Substitutions in a minibinder against an Acidaminococcus fermentans ATP-binding protein

Target, the ATP-binding protein from Acidaminococcus fermentans: MKVLEKFNFSFQPSLNPKQIQELRTHAFVERSENLILLGPPGVGKTHLATAFAVEALHHGKTAYFITLAHLIEDLEKRREKGLLSRRCKFYARPDILVTDEVGYMQLSRQQAELLFQILCARYERGTIIMTSNKHFSDWGELMSDSVIATAILDRTLHAC

Starting minibinder: EIKFEFPFIGEDEDEDEAFRELVEEYERRLREVDEDDKEAIIEIVLEFFYASQELLDESSENQ

Predicted starting complex, target first:
Amino acid sequence: MKVLEKFNFSFQPSLNPKQIQELRTHAFVERSENLILLGPPGVGKTHLATAFAVEALHHGKTAYFITLAHLIEDLEKRREKGLLSRRCKFYARPDILVTDEVGYMQLSRQQAELLFQILCARYERGTIIMTSNKHFSDWGELMSDSVIATAILDRTLHAC
Amino acid sequence: EIKFEFPFIGEDEDEDEAFRELVEEYERRLREVDEDDKEAIIEIVLEFFYASQELLDESSENQ
């Protein structure tokens, strides 16, 4: 299992130039591998996630970016209209989906299940990039359920 | 070079038009920037993504 905390953006001898180069070459998108960018607020996680999206766009891939709060709100509204399944398919279509600011909003179990549903729809067919200010040990509380937090992490960080 | 696409095209004609207008504006801004100026490109793309979120929120409120 890869933990991407070693890609610290506070500007860092901790980043391996080969790892940075591999990320810039889009190899992880071609393999449908995911990224979680962890770090404290204000260290440039959103900027780096956007930079990866820009690189993918330059190579003819599609990308979409949304904060976790907006994603959940949109999915909840569509669920109320009976359109959740259709909306999940739309979030599964981009080659890259950036889900920004995981950790600023505590999720109910039902909300964490919506995020999990998006991850499942994309699994092995597309890349998700998440940014977070919370260490993985905090995700059980963040998702209001340690079982679903583990399932989300397994789908995101699974090394094949 | 960079082309923006929305995954939601086809759900609502007014929403589709608003997103197409947003795409045209931001693609024009990208053509005006030096392609080697990666910081400017990243900032414009990020502004586009935030603007697209605002359109999504506005459409939901009108429904």

Binding was never measured here: every structure and outcome is a computed prediction.

1. Do Ile9Pro and Gln53Asn do anything to binding? Result: yes, they are predicted to strengthen it. In the binder's second helix, Asn53 keeps glutamine's contacts with target Ile66, His70 and the Thr67 backbone, and adds a hydrogen bond to the Phe65 backbone. In the binder's N-terminal loop, Pro9 grazes target Phe90 and Arg93, where isoleucine made no lasting contact. Either could be responsible. This mutant becomes the parent, the design that later substitutions build on.

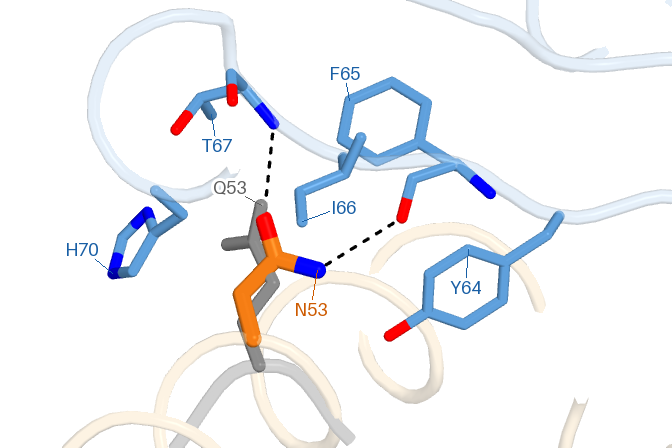
Gln53Asn, with the old side chain gray, the new one orange, and target Tyr64, Phe65, Ile66, Thr67 and His70 blue. Dashes in these pictures mark polar contacts in a single prediction; only those that persist from model to model count as bonds in the text.

2. Does Phe8Met with Leu46Phe improve binding? Result: no, it is a predicted regression. In the loop, methionine gives up phenylalanine's contacts with target Arg87 and Tyr91 and only brushes Phe90. On the helix, Phe46 keeps target Thr46 but loses Phe65. Either loss of nonpolar contact could matter.

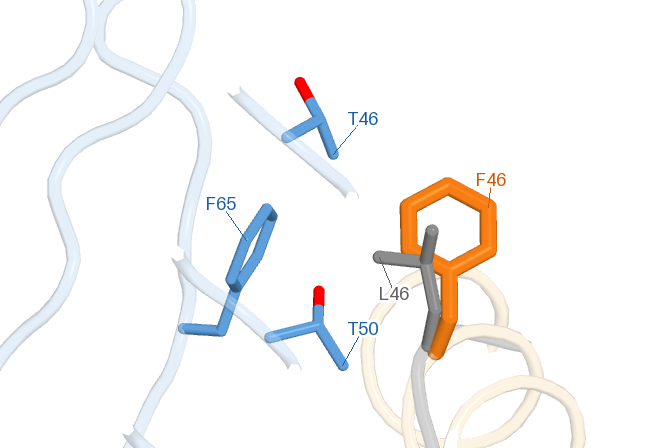
Leu46Phe beside target Thr46, Thr50 and Phe65.

3. Does the mutant with Phe6Gly and Pro7Leu hold the target more tightly? Result: seemingly yes, in the model. Leu7 keeps proline's contact with target Tyr64 and also reaches Phe90, while Gly6 grazes Arg93. Binder Phe8 trades its side-chain contacts for a backbone hydrogen bond to target Arg93. Together, the substitutions may let the loop settle more comfortably. This is the new parent.

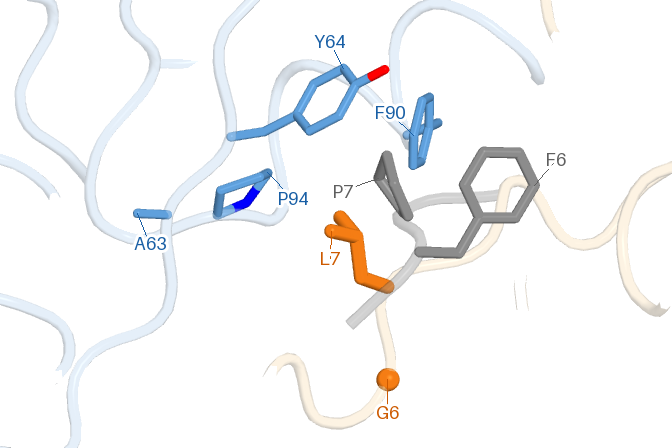
Pro7Leu and Phe6Gly with target Ala63, Tyr64, Phe90 and Pro94.

4. What is the net effect of Lys3Arg and Phe49Tyr? Result: a large predicted loss in binding. Loop residue 3 skims target Leu57 either way. On the helix, Phe49 lay against target Ala63, Tyr64 and Phe65; tyrosine retains only Phe65, and the binder repositions. The hydroxyl may suit this nonpolar patch poorly, though it is not tested alone.

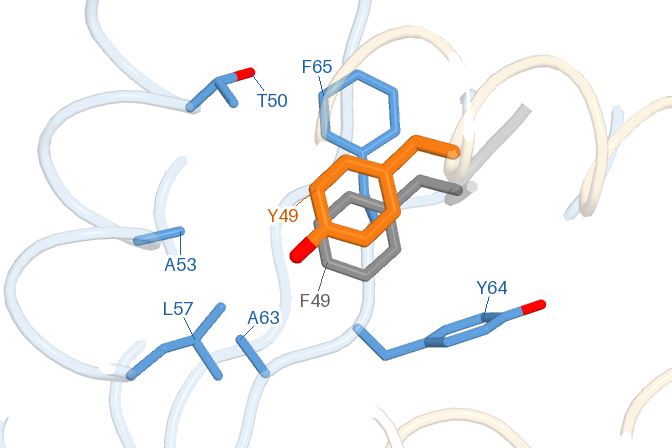
Phe49Tyr among target Ala53, Leu57, Ala63, Tyr64 and Phe65.

5. Is Leu56Lys beneficial, detrimental or neutral? Result: strongly detrimental, by prediction. This helix leucine lightly contacts target Tyr64, Ile66, Asp74, Arg87 and Tyr91. Lysine hydrogen-bonds to Tyr64 but brings its positive charge near Arg87, and the binder's loop loses contacts with Phe90 and Arg93. Charge may be unwelcome in this partly nonpolar spot.

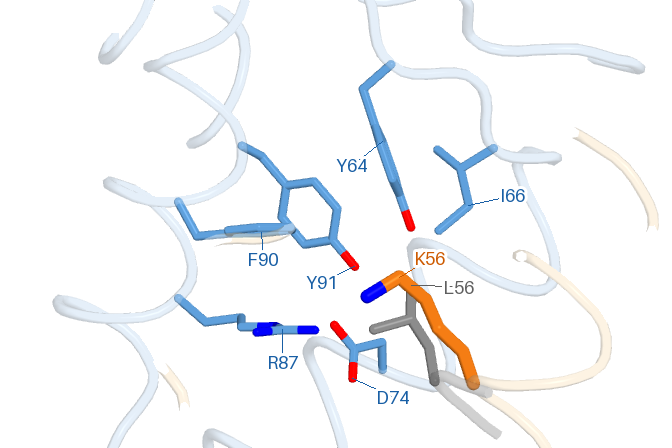
Leu56Lys near target Tyr64, Ile66, Asp74, Arg87 and Tyr91.

6. How does the mutant with Val33Ala and Leu56Lys compare with the parent? Result: it is expected to bind far more weakly. Binder residue 33, in a loop, has no lasting target contact either way. Lys56 again bonds to target Tyr64 while the same loop contacts go, so lysine probably explains the loss.

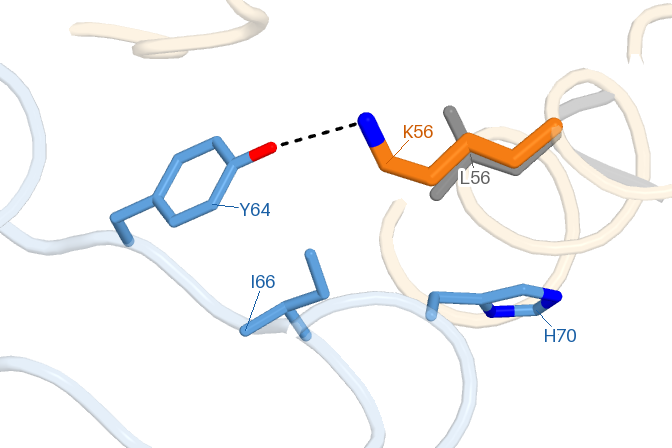
Leu56Lys by target Tyr64, Ile66 and His70, with the old binder overlaid on the new pose.

7. Do Lys3Pro and Ser60Arg change binding at all? Result: yes, they are predicted to weaken it greatly. Pro3 sits more firmly against target Leu57. On the helix, Arg60 forms a salt bridge with target Glu73 but puts like charge beside Lys77, which serine touched. The binder moves, and its Leu7 leaves target Tyr64 and Phe90. The blame cannot be divided.

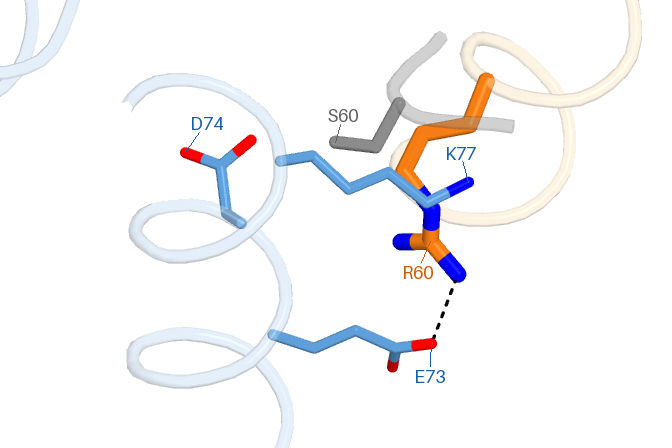
Ser60Arg with target Glu73, Asp74 and Lys77.

8. Is Leu46Gln an improvement? Result: no, predicted binding is about the same. Leucine's contacts with target Thr46 and Phe65 give way to a hydrogen bond with Thr50, apparently an even trade. The parent keeps leucine.

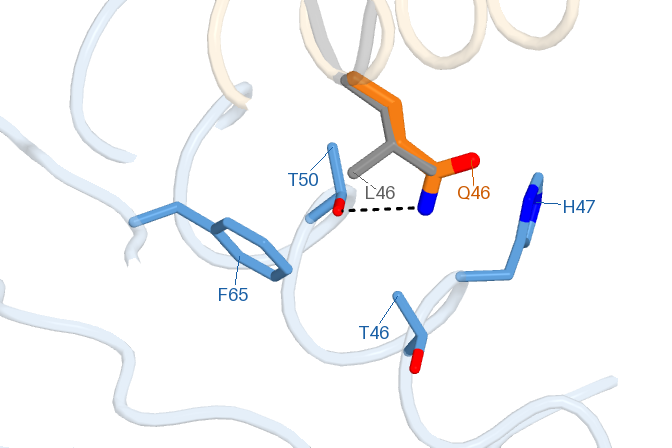
Leu46Gln beside target Thr46, Thr50 and Phe65.

9. Do Ile2Leu and Leu56Lys tighten the binder's hold? Result: seemingly not; its modelled grip loosens sharply. Near the binder's N-terminus, Leu2 meets target Leu57 and His58 just as isoleucine did. Lys56 bonds to target Tyr64, the binder changes position, and loop contacts disappear. Lysine is again the likelier cause.

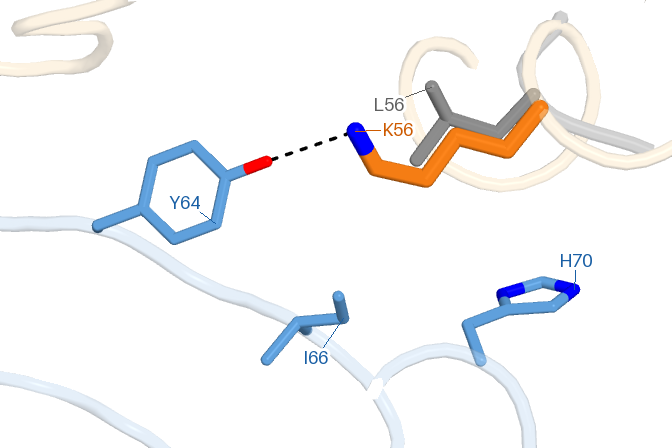
Leu56Lys near target Tyr64, Ile66 and His70, with the old binder superimposed on the new pose.

10. What is the net effect of Phe49His? Result: a large loss in computed binding. Histidine keeps target Phe65 but leaves Ala63 and Tyr64 for Ile66 and a hydrogen bond to Asp100, and the binder sits differently. As with tyrosine, a more polar ring seems a poor replacement for phenylalanine.

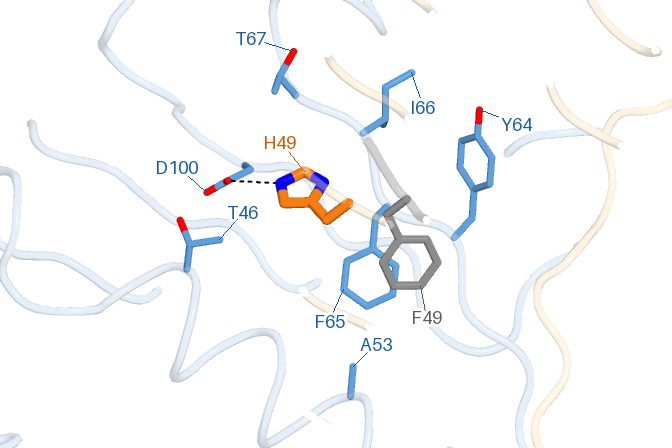
Phe49His with target Tyr64, Phe65, Ile66 and Asp100.

11. Which label fits Asn53Thr: beneficial, detrimental or neutral? Result: detrimental, the model predicts. In the parent, asparagine hydrogen-bonds to target Tyr64 and the backbone of Phe65 and Thr67. Threonine merely rests against Ile66, probably because its short, branched side chain cannot match the amide's reach.

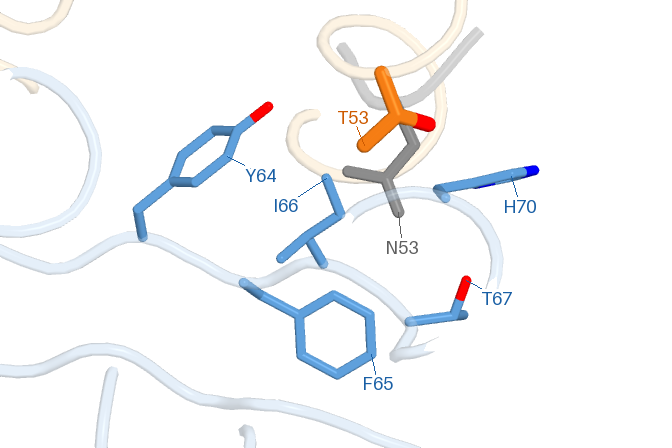
Asn53Thr against target Tyr64, Phe65, Ile66, Thr67 and His70.

12. How does binding compare with the parent after Lys3Pro and Ile42Ala? Result: it is predicted to be much weaker. On the helix, Ile42 nestled among target His47, Thr50, Ala51 and Val54, whereas alanine just grazes Thr50. Pro3 only skims target Leu57, but the loop rearranges. Both lost bulk and an altered backbone are plausible causes.

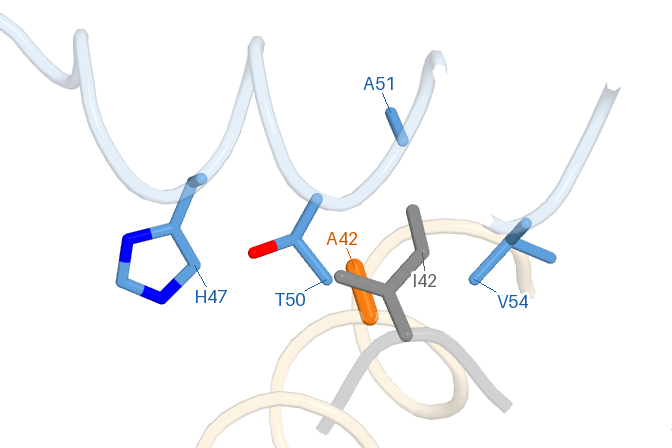
Ile42Ala among target His47, Thr50, Ala51 and Val54.

13. Do Lys3Pro and Phe49His together affect binding? Result: yes, they weaken predicted binding severely. The model cannot place this mutant reliably, so there are no new contacts to interpret. Phe49His is already damaging alone, and proline does not rescue it.

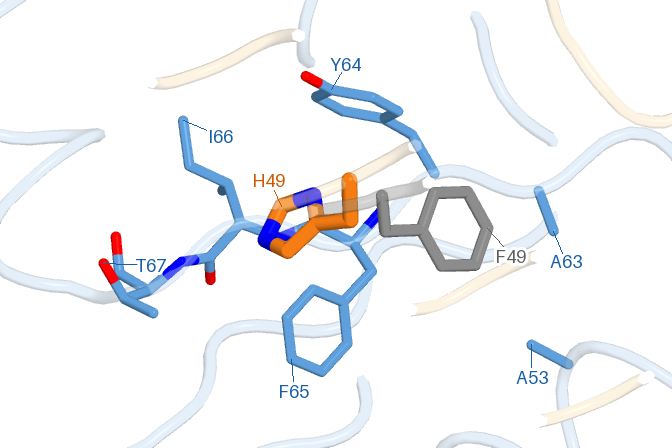
Phe49His near target Ala63, Tyr64 and Phe65, with the mutant overlaid on the earlier design's pose.

14. Does Glu11Met make a better binder? Result: no, the prediction is a regression. This loop glutamate forms salt bridges with target Arg78 and Arg87 and a hydrogen bond to the Arg87 backbone. Uncharged methionine loses these and leans on Phe90 instead, apparently too little compensation on such a positive surface.

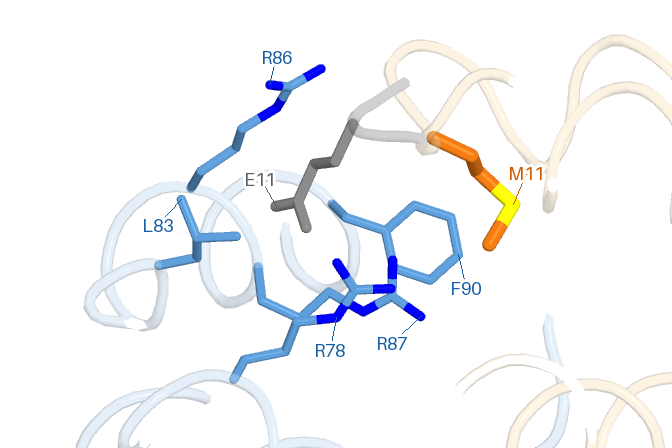
Glu11Met with target Arg78, Arg86, Arg87 and Phe90.

15. Does the Ser60Asn mutant grip more tightly? Result: seemingly yes, as modelled. Asparagine keeps serine's contact with target Lys77 and adds hydrogen bonds to Asp74 and Arg78. A neutral amide both donates and accepts hydrogen bonds, which likely suits these mixed charges. This mutant becomes the parent.

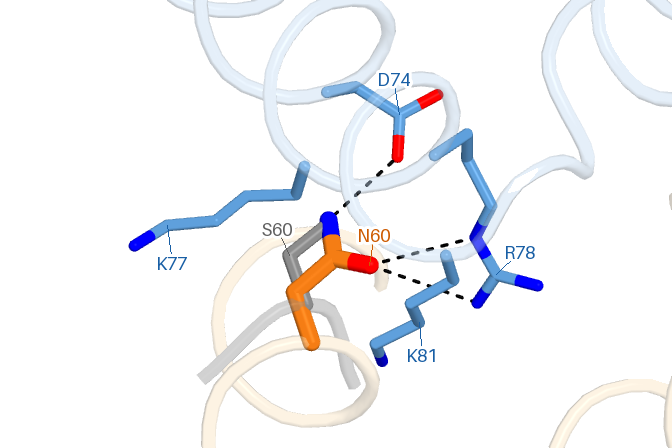
Ser60Asn with target Asp74, Lys77, Arg78 and Lys81.

16. What does Leu56Arg do to binding overall? Result: it brings a large predicted net loss. Arginine replaces leucine's light contacts with a hydrogen bond to target Tyr64 and a salt bridge to Asp74, yet the binder's loop loses contacts with Phe90 and Arg93. As with lysine, a long cationic side chain seems to cost more than its new bonds repay.

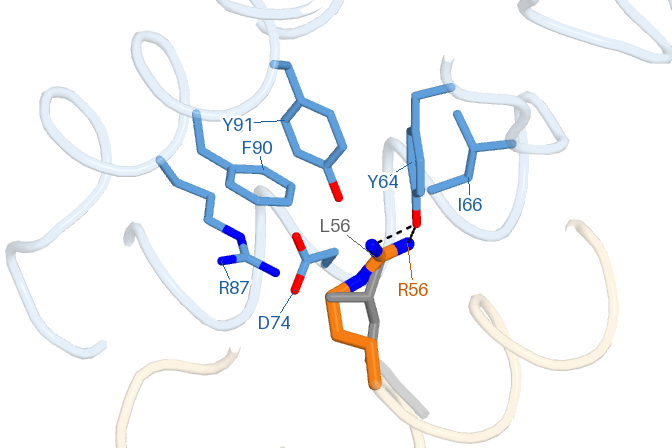
Leu56Arg amid target Tyr64, Ile66, Asp74, Arg87 and Tyr91.

17. Is Glu11Ala beneficial, detrimental or neutral? Result: heavily detrimental in the prediction. Alanine loses the salt bridges to target Arg78 and Arg87 and makes no lasting contact, while binder Leu7 leaves target Tyr64 and Phe90. Together with the methionine mutant, this suggests that glutamate anchors the loop.

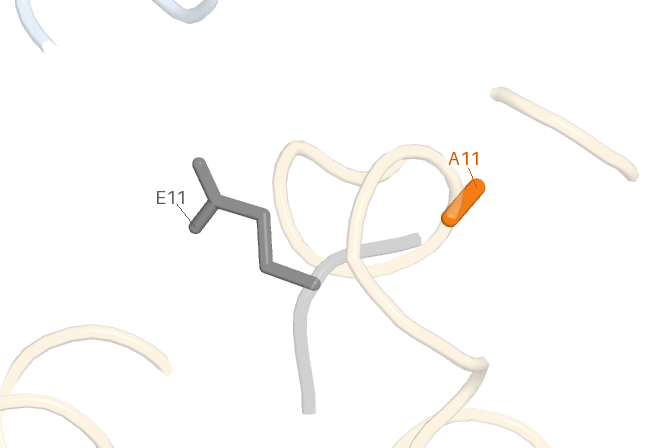
Glu11Ala, with the old binder overlaid on the new pose and no target residue near enough to draw.

The best design is mutant 15, carrying Phe6Gly, Pro7Leu, Ile9Pro, Gln53Asn and Ser60Asn. It is predicted to bind far better than the starting minibinder, with a confidently modelled interface.

Final sequence: EIKFEGLFPGEDEDEDEAFRELVEEYERRLREVDEDDKEAIIEIVLEFFYASNELLDESNENQ

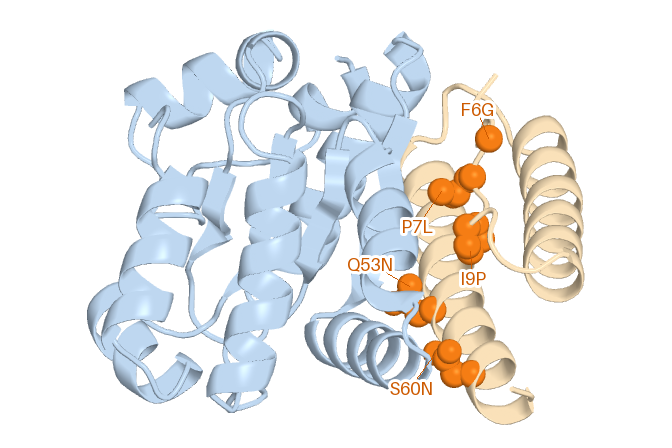
The final complex, with the target pale blue, the binder pale orange and the side chains changed from the start as orange spheres.

Along the binder's second helix, the predictions favor nonpolar side chains followed by neutral amides. They keep Phe49 against target Ala63, Tyr64 and Phe65, and probably need Ile42's bulk near Thr50 and Ala51. Asn53 bonds to the edge of the target strand at Phe65 and Thr67, and Asn60 bridges target Asp74 and Arg78. Binder position 46 accepts leucine or glutamine.

In the loop, they favor an acidic Glu11 facing target Arg78 and Arg87, and the Gly6, Leu7 and Pro9 combination, with leucine against target Tyr64 and Phe90.

They disfavor lysine or arginine in place of binder Leu56, polar rings at 49, threonine at 53 and loss of the charge at 11. Proline at 3 appears only in much poorer mutants, though never alone. Above all, a new hydrogen bond or salt bridge does not by itself improve predicted binding, especially when the loop loses its contacts with target Phe90 and Arg93.